# Side-chain requirements of a minibinder against methylmalonyl-CoA epimerase

A site that mixes hydrophobic side chains with charged residues and exposed backbone poses a chemical problem: a binder must cover the nonpolar surface without leaving polar groups deprived of both water and partners. Bacterial methylmalonyl-CoA epimerase presents such a site, with aliphatic and aromatic residues set among loops rich in proline and glycine. Variants of a 94-residue, three-helix minibinder were compared against it. All structures and effects described here were computed by a predictive model, and binding was never measured.

Target sequence: MLALDHVGIAVRHLSDAARVYETLLGLTITERYELPAEGVRIAFVRSGAVDLEFLEPVGDGGPLATFLATRGPGLHHVAFRVPDLKAALAAAVAGGATPVEPAPRRGARGSLIAFLHPSTAGGVLVELVER

Starting binder sequence: MSLKEEALNKIDGFFYSLGRLLAVFALDDGKSGKKAYKKLHKVAKKAFEELDELREKYADPGSDEEEMLKKVEKKVKKYKKKAKKIRKEYLAAQ

The predicted pose of the binder on its target:
């Protein structure tokens, strides 16, 4: 059974979005990552067994800046935890999913991840994360 | 952190951002999104092959880690420029 690992949310500013969740929902930032070379700054907020991953662009040239320019702030992806990413990708492909290649790759926390192309997931960007 | 670990982290960071840019184009099911995705996928495939070769070439303990880092930085810079050009073309078509 796959567990939901985290939900990625694109935001213009981490401090505003994270504070709303801290102030309104009593949730606490548990991790921060500064990845300026990758064009992103990240904060994780824990809610039970599931994280919220807030993704802020650094600069105007990276993928998160591109996302915001074309889609605005909001849901970026949903991520499911798998014990063996290679096996999970093979099963997903056998079931008709198309991975975003090349895969796998390292996520912000160092875990192996892969995205599934949204055309096979109803327009939703699905991430598999090995944890 | 060793220079080898730094080089590997630069590879991982590059594919982190490249994968997210691919995902942005994938979310756009129009002509410009499909065109940008196709172009960037070709770039990503070449980058993966060349960076994976460097990873393997310098896998052994005692490998020249400074040389590895320099070669990785050069390759990442090259492919970042290609990705940036595709992104600019995509945004201009919006």
């Amino acid at each position: 059974m796959l567990a939901l690992d985290h939900v990625g949310i694109a935001v213009r500013h981490l401090s505003d979005a994270a504070r709303v969740y801290e102030t309104l929902l009593g949730l606490t930032i548990t991790e921060r990552y500064e990845l300026p070379a990758e064009g992103v700054r990240i904060a994780f907020v824990r809610s039970g067994a599931v994280d919220l991953e807030f993704l802020e662009p650094v600069g105007d040239g990276g993928p998160l800046a591109t996302f915001l320019a074309t889609r605005g702030p909001g849901l970026h992806h949903v991520a499911f935890r798998v014990p063996d990413l290679k096996a999970a990708l093979a099963a997903a492909v056998a079931g008709g999913a198309t991975p975003v290649e090349p895969a796998p790759r390292r996520g912000a926390r160092g875990s192996l991840i892969a995205f599934l192309h949204p055309s096979t997931a109803g327009g939703v960007l699905v991430e598999l994360v090995e944890r | 952190m060793s220079l080898k670990e730094e080089a590997l982290n630069k590879i991982d960071g590059f594919f982190y951002s490249l994968g997210r840019l691919l995902a942005v184009f994938a979310l756009d099911d129009g002509k410009s999104g499909k065109k940008a995705y196709k172009k960037l996928h070709k770039v990503a495939k070449k980058a993966f092959e060349e960076l994976d070769e460097l990873r393997e070439k310098y896998a052994d303990p005692g490998s020249d880690e400074e040389e590895m880092l320099k070669k990785v930085e050069k390759k990442v810079k090259k492919y970042k420029k290609k990705a940036k050009k595709i992104r600019k073309e995509y945004l201009a078509a919006q």

A script chose the substitutions. Each variant was built on the incumbent, the best design up to that point, and its substitutions were carried forward only if it became the new incumbent.

## 1. R20L

Arg20, on binder helix 1, lay against target Pro63 and Phe115. With leucine in its place, predicted binding was far weaker. The variant could not be placed on the target with confidence, so the cause was uncertain; a shorter, branched side chain may have spanned this space poorly.

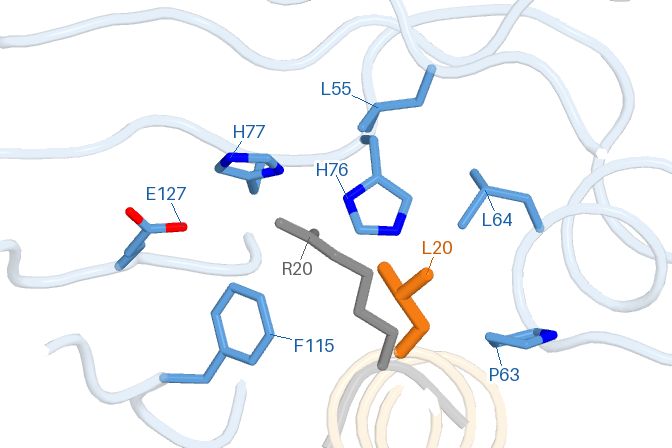
R20L overlaid on the incumbent's pose, with the old side chain in gray, the new in orange, and target residues including Pro63, His76 and Phe115 in blue. These views use one predicted model apiece and draw its polar contacts as dashes; the description keeps to bonds found in a majority of the models.

## 2. L21V

Valine replaced Leu21, a helix 1 residue touching target Pro63 and Thr66. Predicted affinity fell sharply, and no reliable complex emerged. Valine's shorter reach and lower helix propensity were both plausible causes.

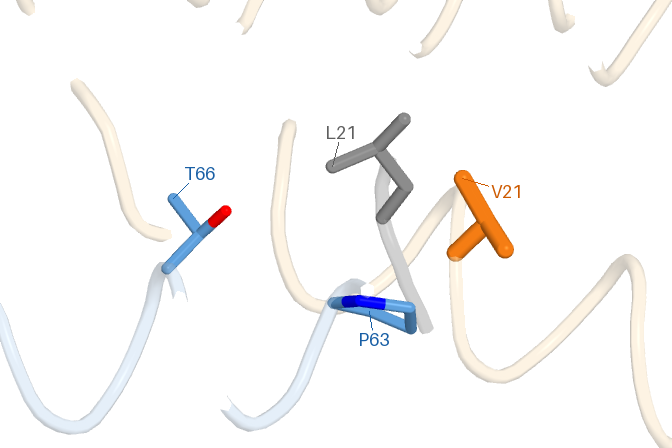
L21V beside target Pro63 and Thr66.

## 3. K80M

Lys80, on helix 3, donated a hydrogen bond to the backbone of target Ala37. Methionine was predicted to weaken binding greatly, and left the binding mode unresolved. It resembles lysine in length but is uncharged and nonpolar, which may have suited this location poorly.

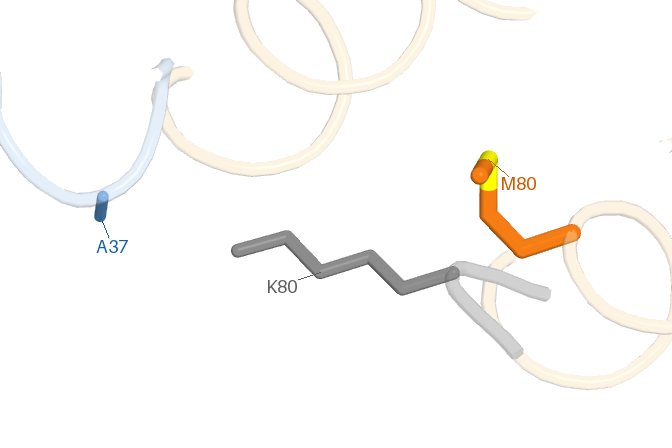
K80M superimposed on the incumbent's pose near target Ala37.

## 4. R20M+K80F

This variant replaced both Arg20, which contacted target Pro63 and Phe115, and Lys80, the partner of target Ala37. It underperformed severely in silico, with no dependable geometry. Another nonpolar residue at position 80 echoed variant 3, but the two substitutions' effects could not be separated.

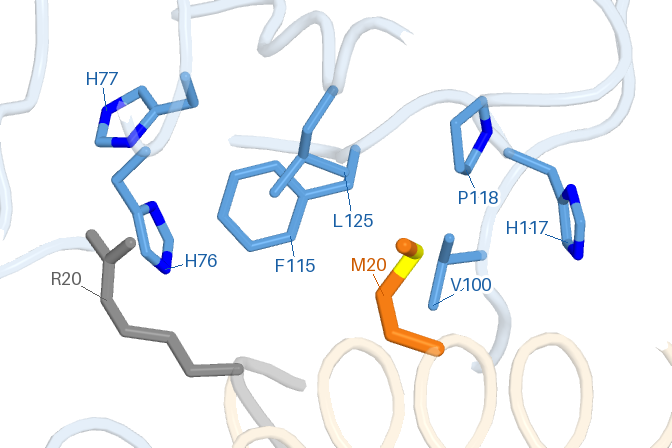
R20M overlaid on the incumbent's pose, with target residues including His76, Phe115 and Leu125.

## 5. A44M

Ala44, on helix 2, rested against target Pro102. Enlarging it to methionine greatly reduced predicted binding. The binder's position became uncertain, perhaps because the long side chain did not fit where a methyl group had sat.

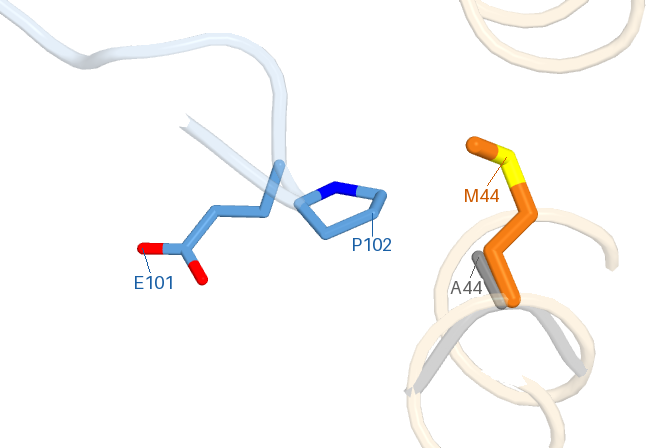
A44M next to target Glu101 and Pro102.

## 6. A44I

The same alanine beside target Pro102 was changed to isoleucine. Predicted binding was essentially unchanged, and the starting design remained the incumbent. Ile44 kept the proline contact, suggesting that compact bulk was tolerated. Binder Gln94 reached target Thr70, while binder Ala23 lost target Phe115 and binder Lys80 lost its bond to target Ala37. That bond alone was therefore unlikely to explain variant 3.

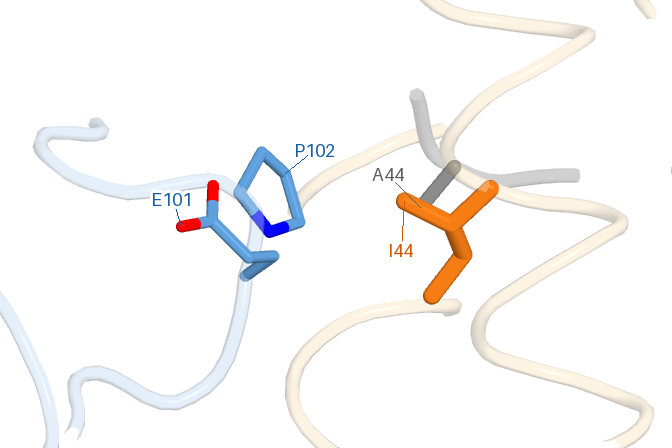
A44I next to target Glu101 and Pro102.

## 7. L27I

Leu27, on helix 1, sat among target Phe67, Arg71 and Pro118. Its isomer isoleucine gave much weaker predicted binding and no trustworthy placement. Because the two are similar in volume and hydrophobicity, shape was the likely cause: isoleucine branches closer to the backbone.

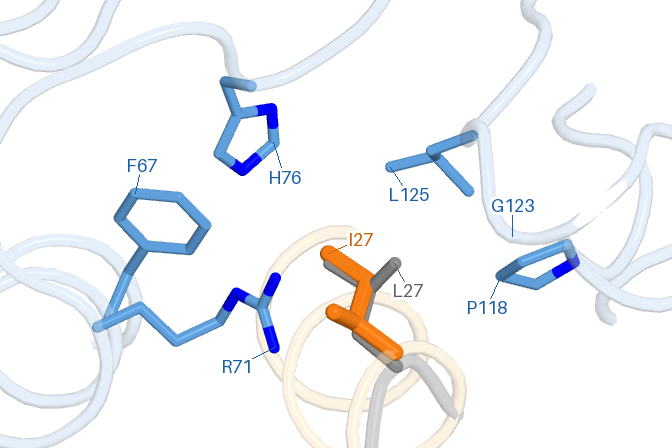
L27I among target residues including Phe67, Arg71, Pro118 and Leu125.

## 8. L91M

Leu91, on helix 3, only grazed target Thr66 and Thr70. With methionine, predicted affinity rose substantially, and the variant became the incumbent. Met91 settled against Thr70, and binder Leu27 gained target Leu125, although binder Tyr90 lost target Thr66. The flexible, unbranched chain probably reached a surface that leucine could not cover.

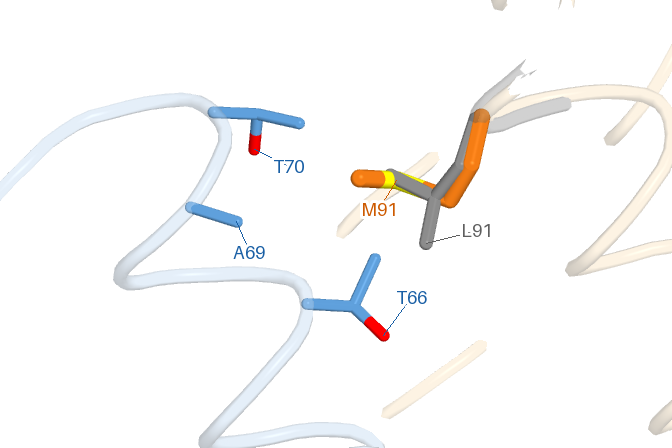
L91M beside target Thr66, Ala69 and Thr70.

## 9. G19A+R20M

On helix 1, Gly19 made marginal contact with target Val100, Arg105 and Phe115, while binder Arg20 met target Pro63 and Phe115. Changing them to alanine and methionine left predicted binding about the same, and neither substitution was kept. Ala19 engaged target Arg105 and Phe115, and Met20 added target His76. Losses elsewhere may have offset these gains: binder Phe15 left target Pro102, and binder Tyr16 left target Leu35 and Val40.

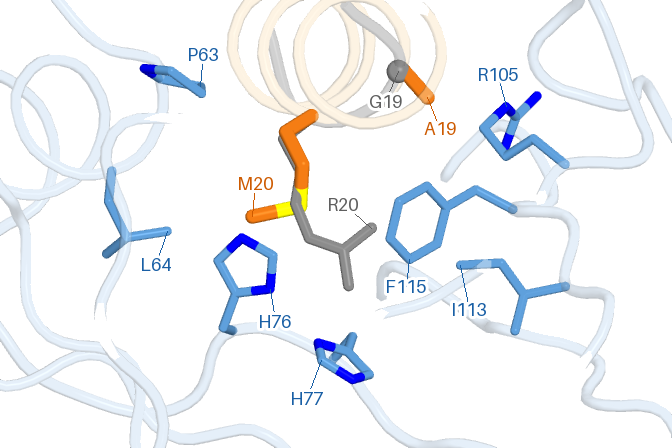
G19A+R20M with target residues including Pro63, His76, Arg105 and Phe115.

## 10. R20M+K80R

Methionine again replaced Arg20 beside target Pro63 and Phe115, while arginine replaced Lys80, by now scarcely touching target Ala37. The pair outperformed the incumbent in silico and was carried forward with L91M.

Met20 retained the old contacts and added target His76. Arg80 hydrogen-bonded to the Ala37 backbone and formed a salt bridge with target Glu38, which also accepted a hydrogen bond from binder Ser17. A neutral chain plausibly suited the rings around position 20, and a guanidinium group the oxygen atoms near position 80, but neither substitution was tested alone.

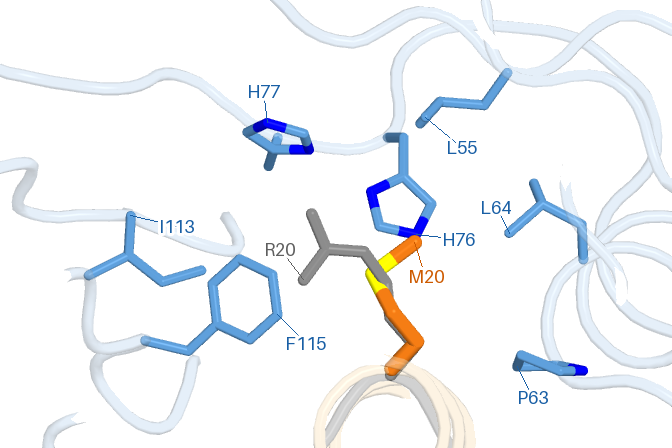
R20M with target residues including Pro63, His76 and Phe115.

## 11. R87M

Arg87, on helix 3, lay against target Gly61 and hydrogen-bonded to its backbone and to target Thr66. Methionine here made predicted binding far weaker. No confident arrangement was obtained, possibly because a thioether cannot donate the hydrogen bonds that had tied down this helix.

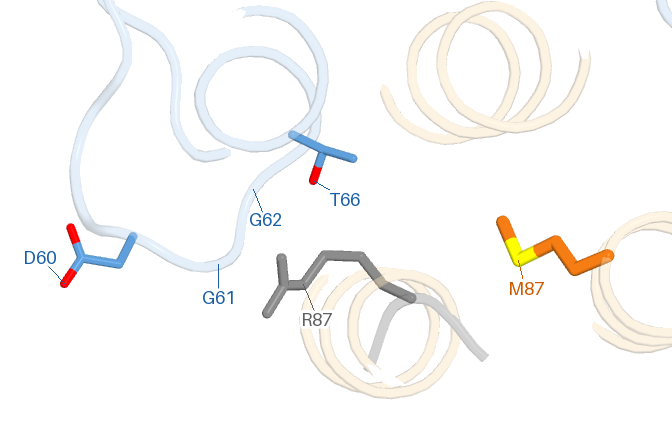
R87M overlaid on the incumbent's pose near target Asp60, Gly61, Gly62 and Thr66.

## 12. L21F

Binder Leu21, still touching target Pro63 and Thr66, was exchanged for phenylalanine. Predicted affinity fell steeply, and the complex was poorly defined. Together with the valine result, this suggested a space that favored an aliphatic chain of intermediate size.

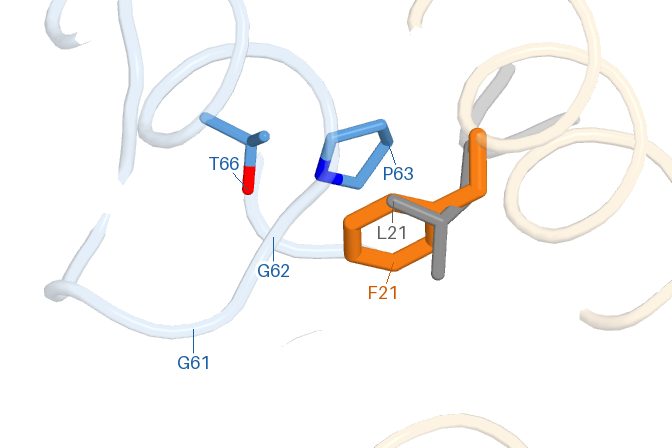
L21F beside target Gly61, Gly62, Pro63 and Thr66.

## 13. L27Y+M91W

Aromatic residues replaced Leu27, which contacted target Phe67, Arg71, Pro118 and Leu125, and Met91, which contacted target Thr70. Predicted binding was greatly reduced. Tyr27 kept those neighbors and bonded to the backbones of target His76 and Leu125, but lost leucine's main-chain hydrogen bond to Arg71. Trp91 lay on target Ala69 instead of Thr70, and binder Leu21 lost target Thr66. Either ring may have disturbed the fit despite the new hydrogen bonds.

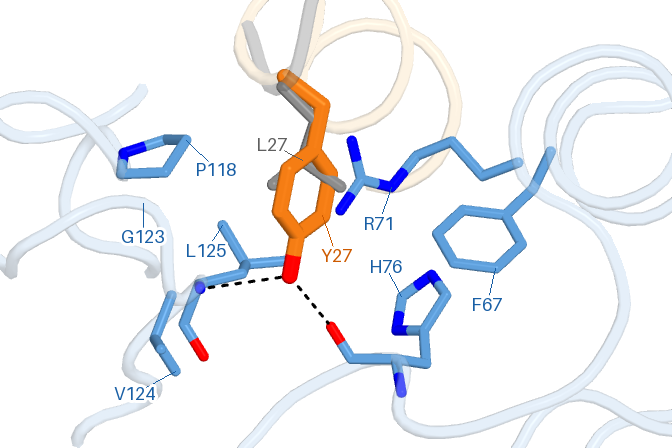
L27Y among target residues including Phe67, Arg71, His76 and Leu125.

## 14. G19D+L21M

Aspartate replaced Gly19, which brushed target Arg105 and Phe115, and methionine replaced Leu21 beside target Pro63 and Thr66. The combination was predicted to weaken binding. Asp19 formed a salt bridge with Arg105 but also approached the like charge of target Glu101, while Met21 added target Gly62. Binder Met20 and Ala23 both lost Phe115, and Met20 also lost target His76. Repulsion or disrupted packing could have been responsible, with neither substitution isolated.

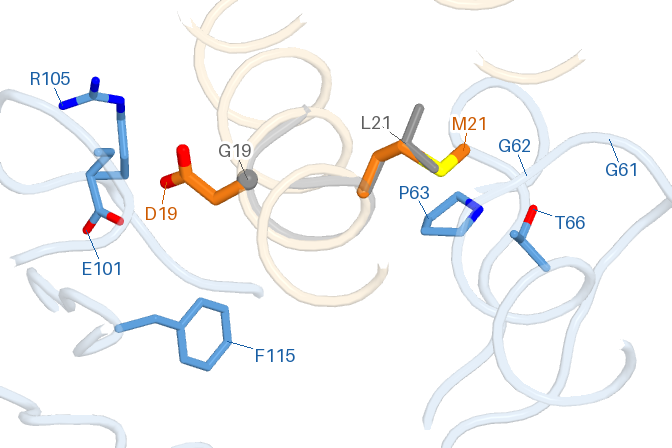
G19D+L21M with target residues including Pro63, Thr66, Glu101 and Arg105.

## 15. M20Y+R87K

Tyrosine replaced Met20 among target Pro63, His76 and Phe115, and lysine replaced Arg87, the hydrogen-bond partner of target Gly61 and Thr66. The variant underperformed by a wide margin in silico. The binder shifted on the target, and neither new residue held a stable contact. A bulky ring at position 20, the loss of guanidinium at position 87, or both may have displaced it.

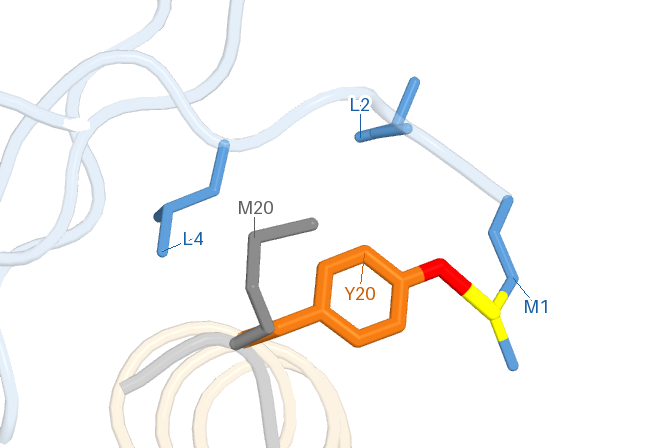
M20Y with the incumbent laid onto the variant's pose, near target Met1, Leu2 and Leu4.

## 16. L22M

Leu22, on helix 1, touched target Val100. Methionine improved predicted binding, and this variant became the incumbent. Met22 reached target Glu101 as well as Val100, and binder Leu18 gained target Pro102, although binder Leu21 lost target Thr66. The longer, more flexible chain probably followed the contour of this target loop more closely.

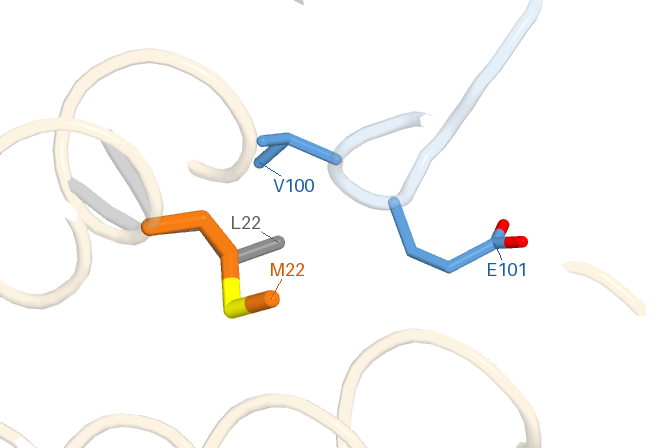
L22M against target Val100 and Glu101.

## 17. S17N

Ser17, on helix 1, touched and hydrogen-bonded to target Glu38. Asparagine left predicted affinity about level, so serine was retained. Asn17 bonded to the Glu38 backbone and reached target Pro63, while binder Arg80 lost its bond to target Ala37, in what appeared to be an even exchange.

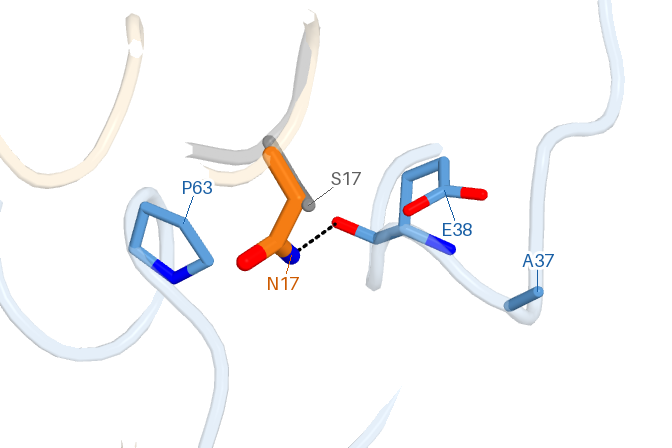
S17N near target Ala37, Glu38 and Pro63.

## 18. Y16Q

Tyr16, on helix 1, covered target Leu35, Val40, Gly107 and Ala108. Predicted binding was weaker with glutamine. Gln16 kept only Ala108, bonding to its backbone, and binder Met20 lost target His76 and Phe115. The hydrogen bond apparently did not compensate for the ring's broad nonpolar contact.

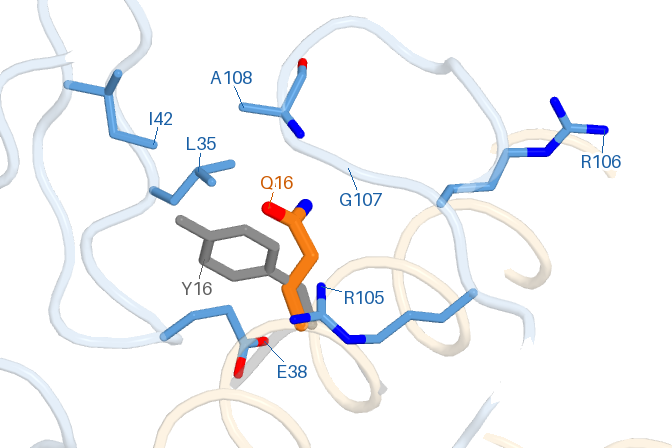
Y16Q with target residues including Leu35, Gly107 and Ala108.

## 19. G19L

Binder Gly19 lay at the edge of contact with target Val100, Glu101, Pro102, Arg105 and Phe115. When it became leucine, predicted affinity fell. Leu19 met target Val100, Ile113 and Phe115, but binder Phe15 and Leu18 parted from Pro102, and binder Tyr16 from target Val40. Filling this gap may have pushed neighboring residues off their partners.

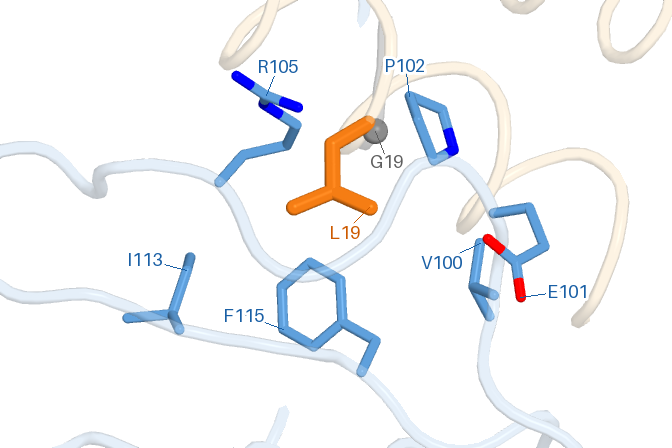
G19L among target residues including Val100, Pro102, Ile113 and Phe115.

## The resulting design and the preferences of the site

The best design was variant 16, which carried R20M+L22M+K80R+L91M. Its predicted binding was far stronger than that of the starting design, and its interface was modelled with confidence.

Final binder sequence: MSLKEEALNKIDGFFYSLGMLMAVFALDDGKSGKKAYKKLHKVAKKAFEELDELREKYADPGSDEEEMLKKVEKKVKKYRKKAKKIRKEYMAAQ

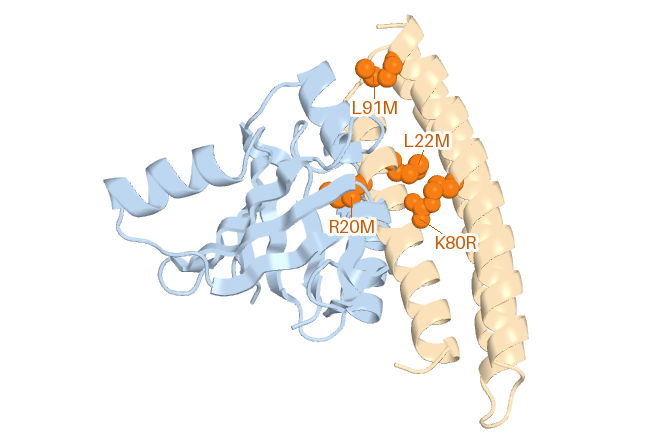
The final complex, with the target in pale blue, the binder in pale orange, and side chains that differ from the start as orange spheres.

The predictions favored a largely nonpolar helix 1 as the center of the interface. Its preferred residues were aromatic Tyr16 over target Leu35 and Val40, Leu21 against target Pro63, and Leu27 among target Phe67, Arg71, Pro118 and Leu125. Flexible methionine was favored over leucine at binder position 22, beside target Val100 and Glu101, and especially at position 91 on helix 3, beside target Thr70. Methionine also fitted position 20, near target His76 and Phe115, although a predicted gain appeared only together with K80R.

On helix 3, the predictions also favored cationic hydrogen-bond donors: Arg80 for target Ala37 and Glu38, and Arg87 for the backbone of target Gly61. Binder position 17 accepted serine or asparagine, position 44 accepted alanine or isoleucine, and position 19 appeared best kept small.

The predictions disfavored leucine at binder position 20, β-branching at 21 and 27, phenylalanine at 21, glutamine at 16, and methionine at 44, 80 and 87. Aromatic residues at 20, 27 and 91 and aspartate at 19 also fared poorly, though each was tested only in a pair. Added contacts did not by themselves raise predicted affinity; the favored side chains extended the interface while largely preserving the packing around them.